# Fitting an antibody around a lysine-rich patch

A lysine on a loop of the bacterial UPF0235 protein AUJ70_05155 sits between two acidic side chains, one from each chain of the starting antibody Fv. That protein is our target.

Target sequence: MRIEIKVITKAKKEDVRKVSENSYRIKVAMPPEKGRANKRVVELLSEKFGVKKQNIRIISGETSSRKILEIGAWMI

Starting binder: VH: QVQLVQSGAEVKKPGSSVKVSCKASGGTLINYDVSWVRQAPGQGLEYLGEVDVDSGKTNYNKKFKGRVTITADKSTSTAYMELSSLRSEDTAVYYCARWPDKPGSDNGFYDYWGQGTMVTVSS VL: DVVMTQSPLSLPVTLGQPASISCRSSQSLLANYGNNMLNWFQQRPGQSPRRLIYKASNRASGVPDRFSGSGSGTDFTLKISRVEAEDVGVYYCMQSVQLTDTFGQGTKLEIK

The predicted pose of the binder on its target:
Amino acid sequence: MRIEIKVITKAKKEDVRKVSENSYRIKVAMPPEKGRANKRVVELLSEKFGVKKQNIRIISGETSSRKILEIGAWMI
Amino acid sequence: QVQLVQSGAEVKKPGSSVKVSCKASGGTLINYDVSWVRQAPGQGLEYLGEVDVDSGKTNYNKKFKGRVTITADKSTSTAYMELSSLRSEDTAVYYCARWPDKPGSDNGFYDYWGQGTMVTVSS
Amino acid sequence: DVVMTQSPLSLPVTLGQPASISCRSSQSLLANYGNNMLNWFQQRPGQSPRRLIYKASNRASGVPDRFSGSGSGTDFTLKISRVEAEDVGVYYCMQSVQLTDTFGQGTKLEIK
């Protein structure tokens, strides 16, 4: 499953919000540096979709606030 | 070259707790998750939970939720598993195993295991 | 939780003959890019488990060519083309798709 996300870093409150069928807005407290925001984004998505974080892959936009991710097997 | 070295065997009474350590030698755990798996005598393998050594984020097998606490100290590359309210059925060998914490690192699951720690719960 | 079912649970084999172990999952293990998130481990007597196969068919580093994995979705097989004395032990499959890792019951391989 592929999703598009928009990431907001240095947020006071972390959030995962669905904005359309395959699109999410994600707020993380972490700064963008050294892949910290990306790691936290994947942790939040792992929790939301109930899959191992190793089965989530950023396929586009690694250094961009707009990313495309591949989410592994659908658990539910 | 990487070795996961666990703390020594323990004998415990019912109702007490045990804390097992798992330390990396010849490498680091900073970019790894550490999972804990147990094996009762003559039985199969059972997952307890895991910790991301860098972030401290945990996942627990709900069967053990409330009794298992898994932690890590990234400065010493050491993970810990604490099991409370011990029962005789908790007698088992407890293993740690690692795997990369990066997204897309799906080829590294449990690539190294500790030597195991025997925990015996008897009155 | 995903239930993993192995068969047989006991496997006596003559040295030099092939061996085959089945693993079935209660749910599909198909993940990203067509990868099946099934792992095989070997536990020799008195030792810790070691990884043999990951993503259903990939041999881990240092695992001999006589070990191979196959299967997709819910049905998986571990094969040993010619059993050697050092292959004695218990073999486990494990799924790594969901948050709780689950193992098969184990298959004890013995030389008869």
């Amino acid at each position: 499953m592929r999703i598009e996300i928009k990431v907001i870093t240095k947020a006071k409150k972390e959030d995962v919000r669905k904005v359309s069928e395959n699109s999410y807005r994600i707020k993380v407290a972490m700064p963008p540096e050294k892949g910290r925001a990306n790691k936290r984004v994947v942790e939040l998505l792992s929790e939301k979709f109930g899959v191992k974080k190793q089965n989530i892959r950023i396929i586009s936009g690694e250094t961009s606030s707009r990313k495309i991710l591949e989410i592994g097997a659908w658990m539910i | 070259q990487v070795q996961l070295v666990q703390s020594g065997a323990e004998v415990k009474k019912p109702g007490s707790s045990v804390k097992v350590s798992c330390k990396a030698s010849g490498g680091t755990l900073i970019n790894y998750d550490v999972s804990w798996v147990r094996q009762a005598p003559g039985q199969g393998l059972e997952y307890l939970g895991e910790v991301d050594v860098d972030s401290g984020k945990t996942n627990y097998n709900k069967k053990f939720k409330g009794r298992v606490t898994i932690t890590a100290d990234k400065s010493t590359s050491t993970a810990y598993m604490e099991l409370s309210s011990l029962r005789s059925e908790d007698t088992a060998v407890y293993y740690c195993a690692r795997w990369p914490d990066k997204p897309g690192s799906d080829n590294g699951f449990y690539d190294y295991w500790g030597q195991g720690t025997m925990v015996t719960v008897s009155s | 939780d995903v239930v993993m079912t192995q068969s047989p649970l006991s496997l006596p084999v003559t040295l030099g003959q092939p061996a085959s172990i089945s693993c079935r999952s209660s749910q599909s293990l198909l993940a990203n890019y067509g990868n099946n998130m099934l792992n095989w481990f070997q536990q020799r007597p008195g030792q810790s488990p070691r990884r043999l196969i990951y993503k259903a068919s990939n041999r881990a580093s240092g695992v001999p060519d006589r070990f191979s994995g196959s299967g997709s979705g819910t049905d998986f097989t571990l094969k040993i083309s010619r059993v050697e004395a050092e292959d004695v032990g218990v073999y486990y499959c494990m799924q790594s798709v969901q948050l709780t890792d689950t193992f098969g019951q184990g298959t004890k391989l013995e030389i008869k």

Binder residues are marked HC (heavy chain) or LC (light chain), and unmarked residues, such as that lysine, K52, belong to the target. Numbering is sequential along each chain. Every structure and outcome here is computed, and none has experimental confirmation. Each design is compared with the template, the best design so far.

## The CDR3 loops and target residues 52 to 55

Problem: Which is predicted to bind more strongly, the template or a design with P to N at HC position 100 and S to Y at LC position 96?

Solution: The template, by far. Its HC P100 and LC S96 make backbone hydrogen bonds to Q54 and N55, respectively. Losing proline's rigidity or adding a bulky ring might disturb these, but the design has no reliable pose to check.

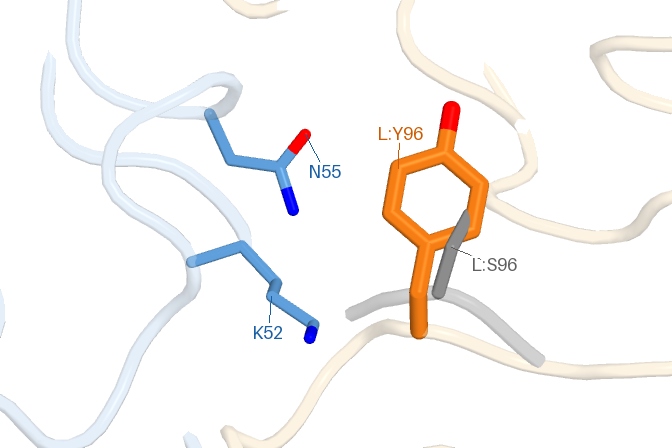
S to Y at LC position 96, overlaid on the template's pose, with the old side chain gray, the new one orange and target K52 and N55 blue. In every panel, a dashed line is a polar contact in that particular model; the discussion ignores those that don't recur across predictions.

Problem: What would you expect from D to G at HC position 101 with V to I at LC position 97?

Solution: Expect roughly unchanged binding, so the template stays. HC G101 loses a salt bridge to K39, and LC I97 trades a backbone bond with K52 for packing against A73. New contacts with Q54 and N55 may compensate.

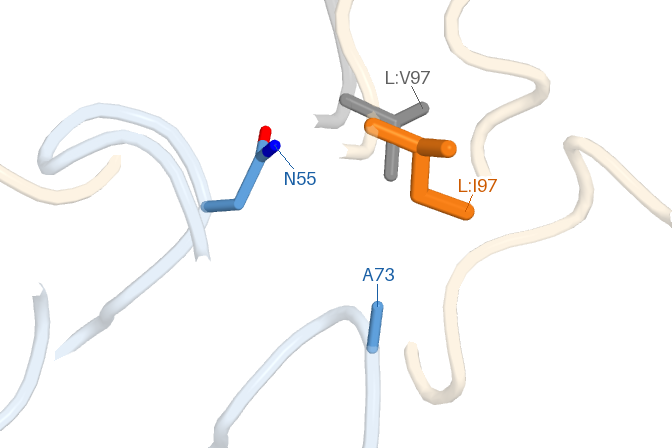
V to I at LC position 97, with target N55 and A73.

## The acids facing the lysines

Problem: Does D to Q at LC position 101 help or hurt predicted binding?

Solution: It hurts. LC D101 forms a salt bridge with K52, which neutral glutamine cannot do. The lost charge is the likely cause, though the new pose is uncertain.

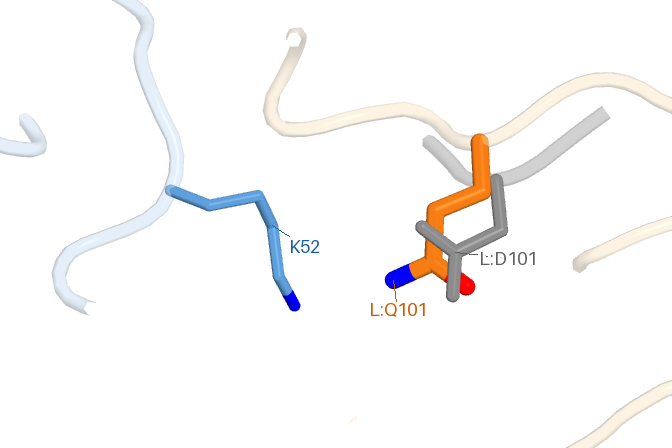
D to Q at LC position 101, with target K52.

Problem: Would D to E at HC position 52 with S to T at LC position 96 compromise the binder's hold?

Solution: Yes, the predicted hold weakens. HC D52, in CDR-H2, bridges K39 and K53 close to the acidic E43. A longer acid may fit poorly there, or threonine's branch may disturb the backbone bond to N55. No dependable pose settles it.

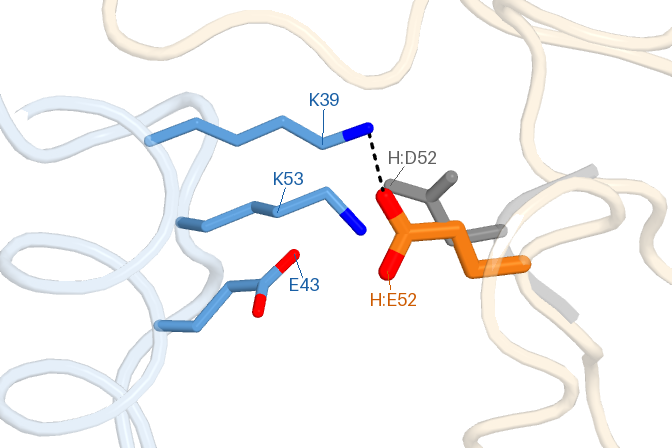
D to E at HC position 52, with target K39, E43 and K53.

Problem: How does predicted affinity change when D to E at HC position 52 comes with S to K at HC position 105?

Solution: It falls sharply, again without a trustworthy pose. HC S105 only grazes Q54, and lysine adds bulk and positive charge near an already basic patch. Both designs with HC E52 fare worse, but neither isolates it.

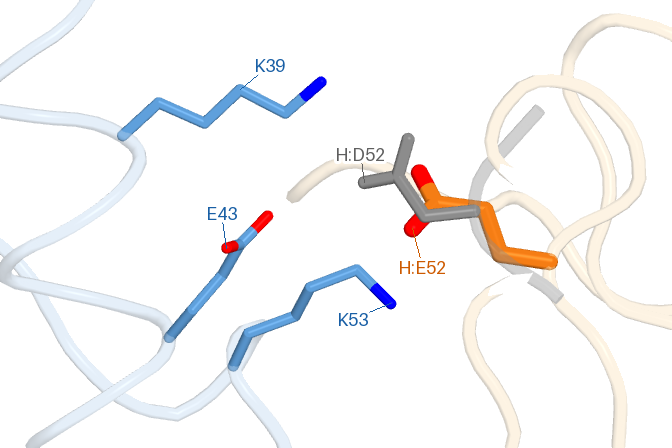
D to E at HC position 52, beside target K39, E43 and K53.

## The light-chain rim and CDR-H3

Problem: Suppose we introduce Y to R at LC position 33 and Q to R at LC position 98. What happens to binding?

Solution: Predicted binding increases, and this becomes the template. Where LC Y33 rested against R57 and E70, arginine forms a salt bridge with E70 but sits near the like-charged R57. LC R98 replaces a glutamine that hardly reached the target and hydrogen-bonds to the G50 backbone, as LC L99 now does too. Either substitution could carry the gain.

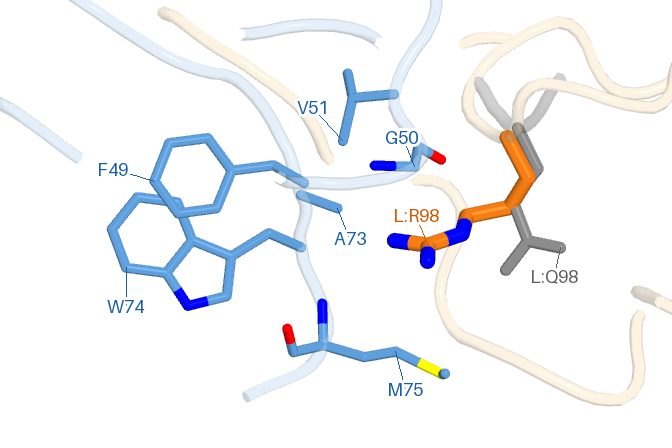
Q to R at LC position 98, with target G50, V51 and W74.

Problem: Which binds more strongly in the prediction, the new template or a design with D to S at HC position 101?

Solution: The design appears stronger and is carried forward. Serine gives up the K39 salt bridge, while HC W99 gains packing against K53, HC F109 against K52 and LC N32 against N55. A small neutral residue may let its neighbors settle closer.

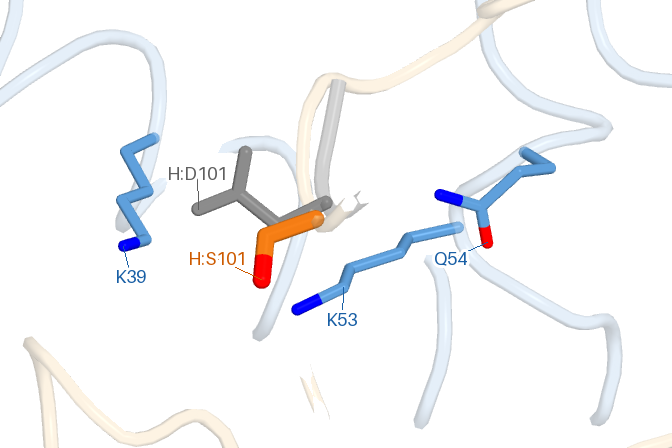
D to S at HC position 101, with target K39, K53 and Q54.

Problem: What would you expect from P to G at HC position 103 with V to L at LC position 97?

Solution: Expect stronger binding, and both substitutions join the template. Glycine loses proline's packing against V42, but HC S105 and HC G108 now engage Q54, perhaps because the loop bends more freely. LC L97 keeps valine's backbone bonds and adds packing against N55, although LC N32 loses its bonds to N55 and G72.

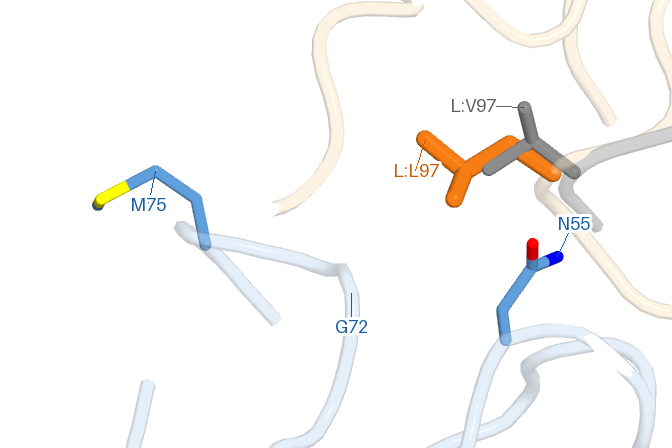
V to L at LC position 97, with target N55, G72 and M75.

## Around the target's loops

Problem: Does E to D at HC position 50 with A to L at LC position 31 help or hurt?

Solution: It hurts predicted binding. The shorter acid still reaches K52, and leucine adds contact with N55. However, HC G104 loses its backbone bonds to Q54 and I56, suggesting that CDR-H3 is pulled out of place.

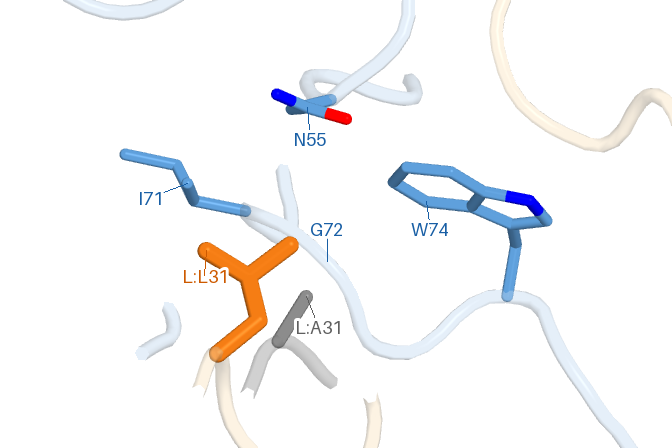
A to L at LC position 31, with target N55 and G72.

Problem: Would K to L at HC position 102 with L to S at LC position 99 compromise the hold?

Solution: Yes, the modelled hold loosens. HC position 102 makes little contact either way. LC S99 adds hydrogen bonds but gives up leucine's packing against V51 and K52, and the bond from HC G104 to I56 disappears. The new bonds apparently cannot cover these losses.

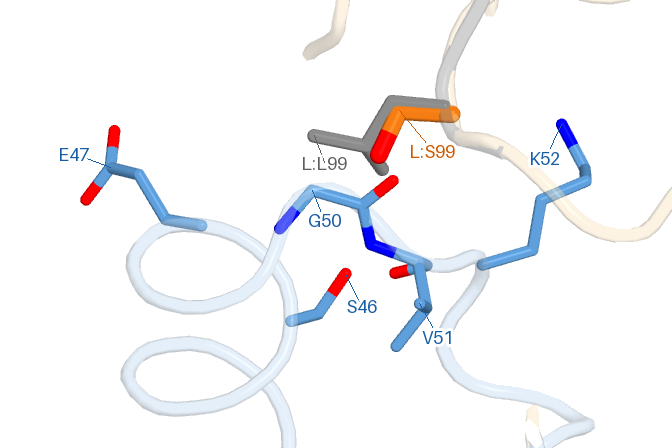
L to S at LC position 99, with target G50, V51 and K52.

Problem: How does predicted affinity respond to S to T at HC position 101 with R to E at LC position 33?

Solution: It falls. LC E33 pairs with R57 but lies near E70, so either charge here meets a repelling neighbor. HC T101 only brushes the target, while CDR-H3 loses bonds to Q54 and I56. Either substitution could be responsible.

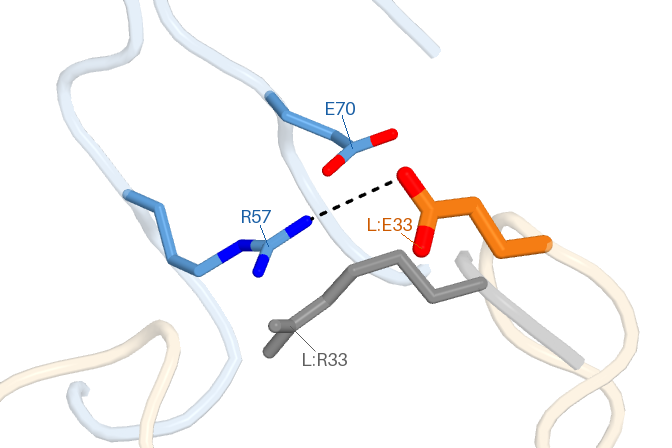
R to E at LC position 33, with target R57 and E70.

Problem: Suppose we introduce A to Q at LC position 31 and R to Y at LC position 33. What happens?

Solution: Predicted binding increases, giving a new template. LC Q31 keeps alanine's contact with G72 and adds a hydrogen bond to N55. The restored tyrosine lies across R57, E70, I71 and G72 and bonds to the N55 backbone. A neutral ring plausibly suits this mixed-charge surface better than arginine.

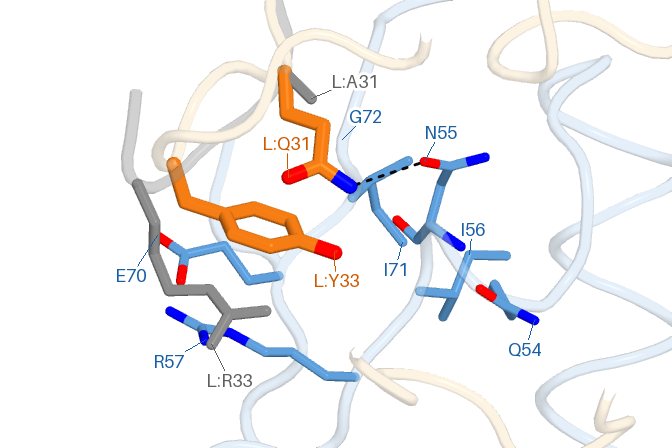
R to Y at LC position 33 and A to Q at LC position 31, with target N55, R57, E70 and G72.

## CDR-H2 and the neighboring loops

Problem: Does D to M at HC position 54 with S to D at LC position 96 help or hurt?

Solution: It hurts computed binding. Methionine loses the K39 salt bridge and finds no lasting partner, while LC D96 keeps the backbone bond to N55. The missing bridge may explain the drop, though HC G108 also releases Q54.

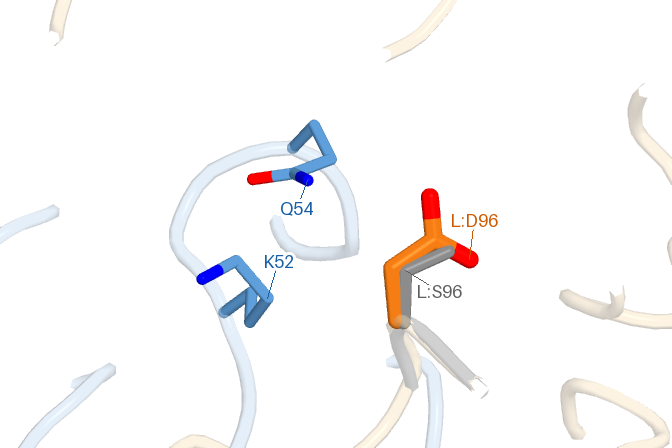
S to D at LC position 96, with target K52 and Q54.

Problem: Would E to A at HC position 50 with R to T at LC position 98 compromise the hold?

Solution: Yes, severely, according to the prediction. Alanine removes a salt bridge to K52. LC R98 bonds to the W74 backbone in this template, whereas threonine merely rests against that residue. Backbone bonds to G50 and Q54 also vanish, so several losses probably add up.

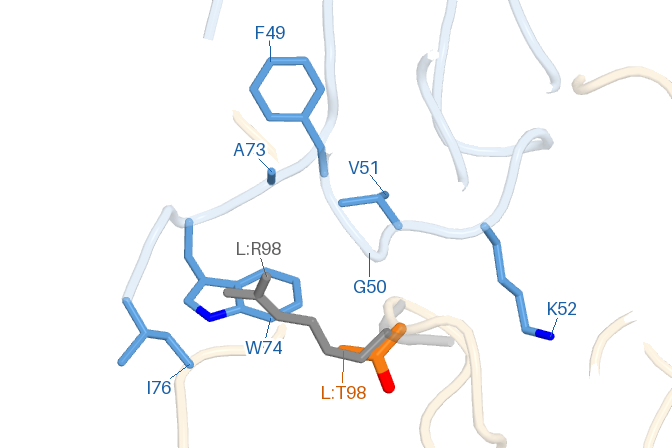
R to T at LC position 98, with target G50, K52 and W74.

Problem: How does predicted affinity change with S to R at HC position 101 and Y to F at LC position 33?

Solution: It falls steeply. Arginine puts a positive charge near K39, where serine was neutral. Phenylalanine keeps most of tyrosine's packing but, lacking the hydroxyl, loses the bond to the N55 backbone. Both may contribute.

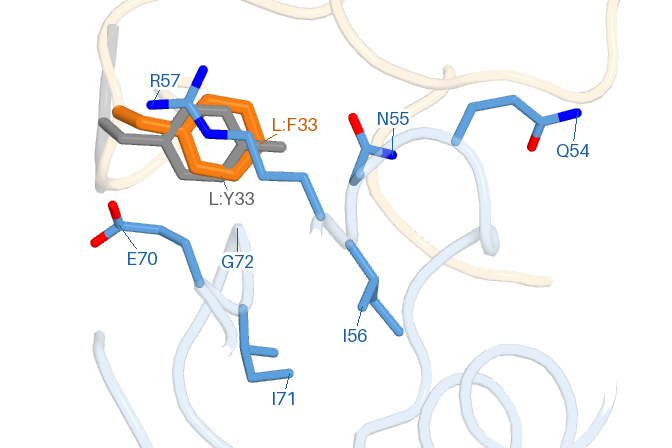
Y to F at LC position 33, with target N55, R57, E70 and G72.

## The whole interface

The best design carries D to S at HC position 101, P to G at HC position 103, A to Q at LC position 31, V to L at LC position 97 and Q to R at LC position 98. It is predicted to bind far more strongly than the start.

Final binder: VH: QVQLVQSGAEVKKPGSSVKVSCKASGGTLINYDVSWVRQAPGQGLEYLGEVDVDSGKTNYNKKFKGRVTITADKSTSTAYMELSSLRSEDTAVYYCARWPSKGGSDNGFYDYWGQGTMVTVSS VL: DVVMTQSPLSLPVTLGQPASISCRSSQSLLQNYGNNMLNWFQQRPGQSPRRLIYKASNRASGVPDRFSGSGSGTDFTLKISRVEAEDVGVYYCMQSLRLTDTFGQGTKLEIK

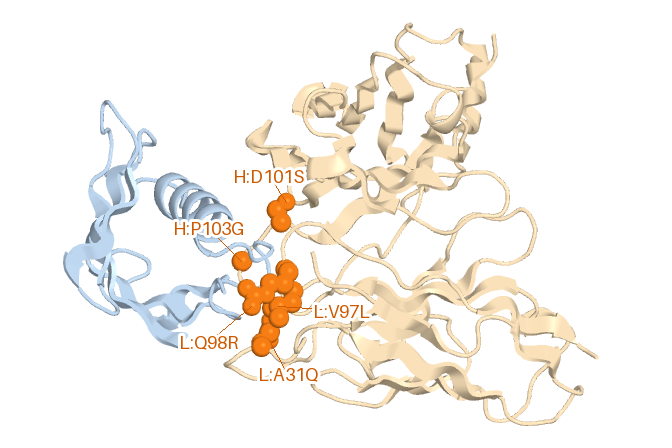
The final complex, with the target pale blue, the binder pale orange and side chains that differ from the start as orange spheres.

The predictions favor acids facing the target's lysines: HC E50 and LC D101 at K52, and HC D33, HC D52 and HC D54 around K39 and K53. In CDR-H3 they favor proline at HC position 100, serine at 101 and glycine at 103, with the loop's backbone bonded to Q54 and I56.

On the light chain they favor a small serine at position 96, leucines for packing at 97 and 99, and hydrogen-bonding side chains at LC Q31, LC Y33 and LC R98. Most of these preferences rest on paired substitutions and remain inferences.

They argue against removing or resizing those acids, placing a positive charge near K39, and gaining a local contact at the expense of CDR-H3's backbone bonds.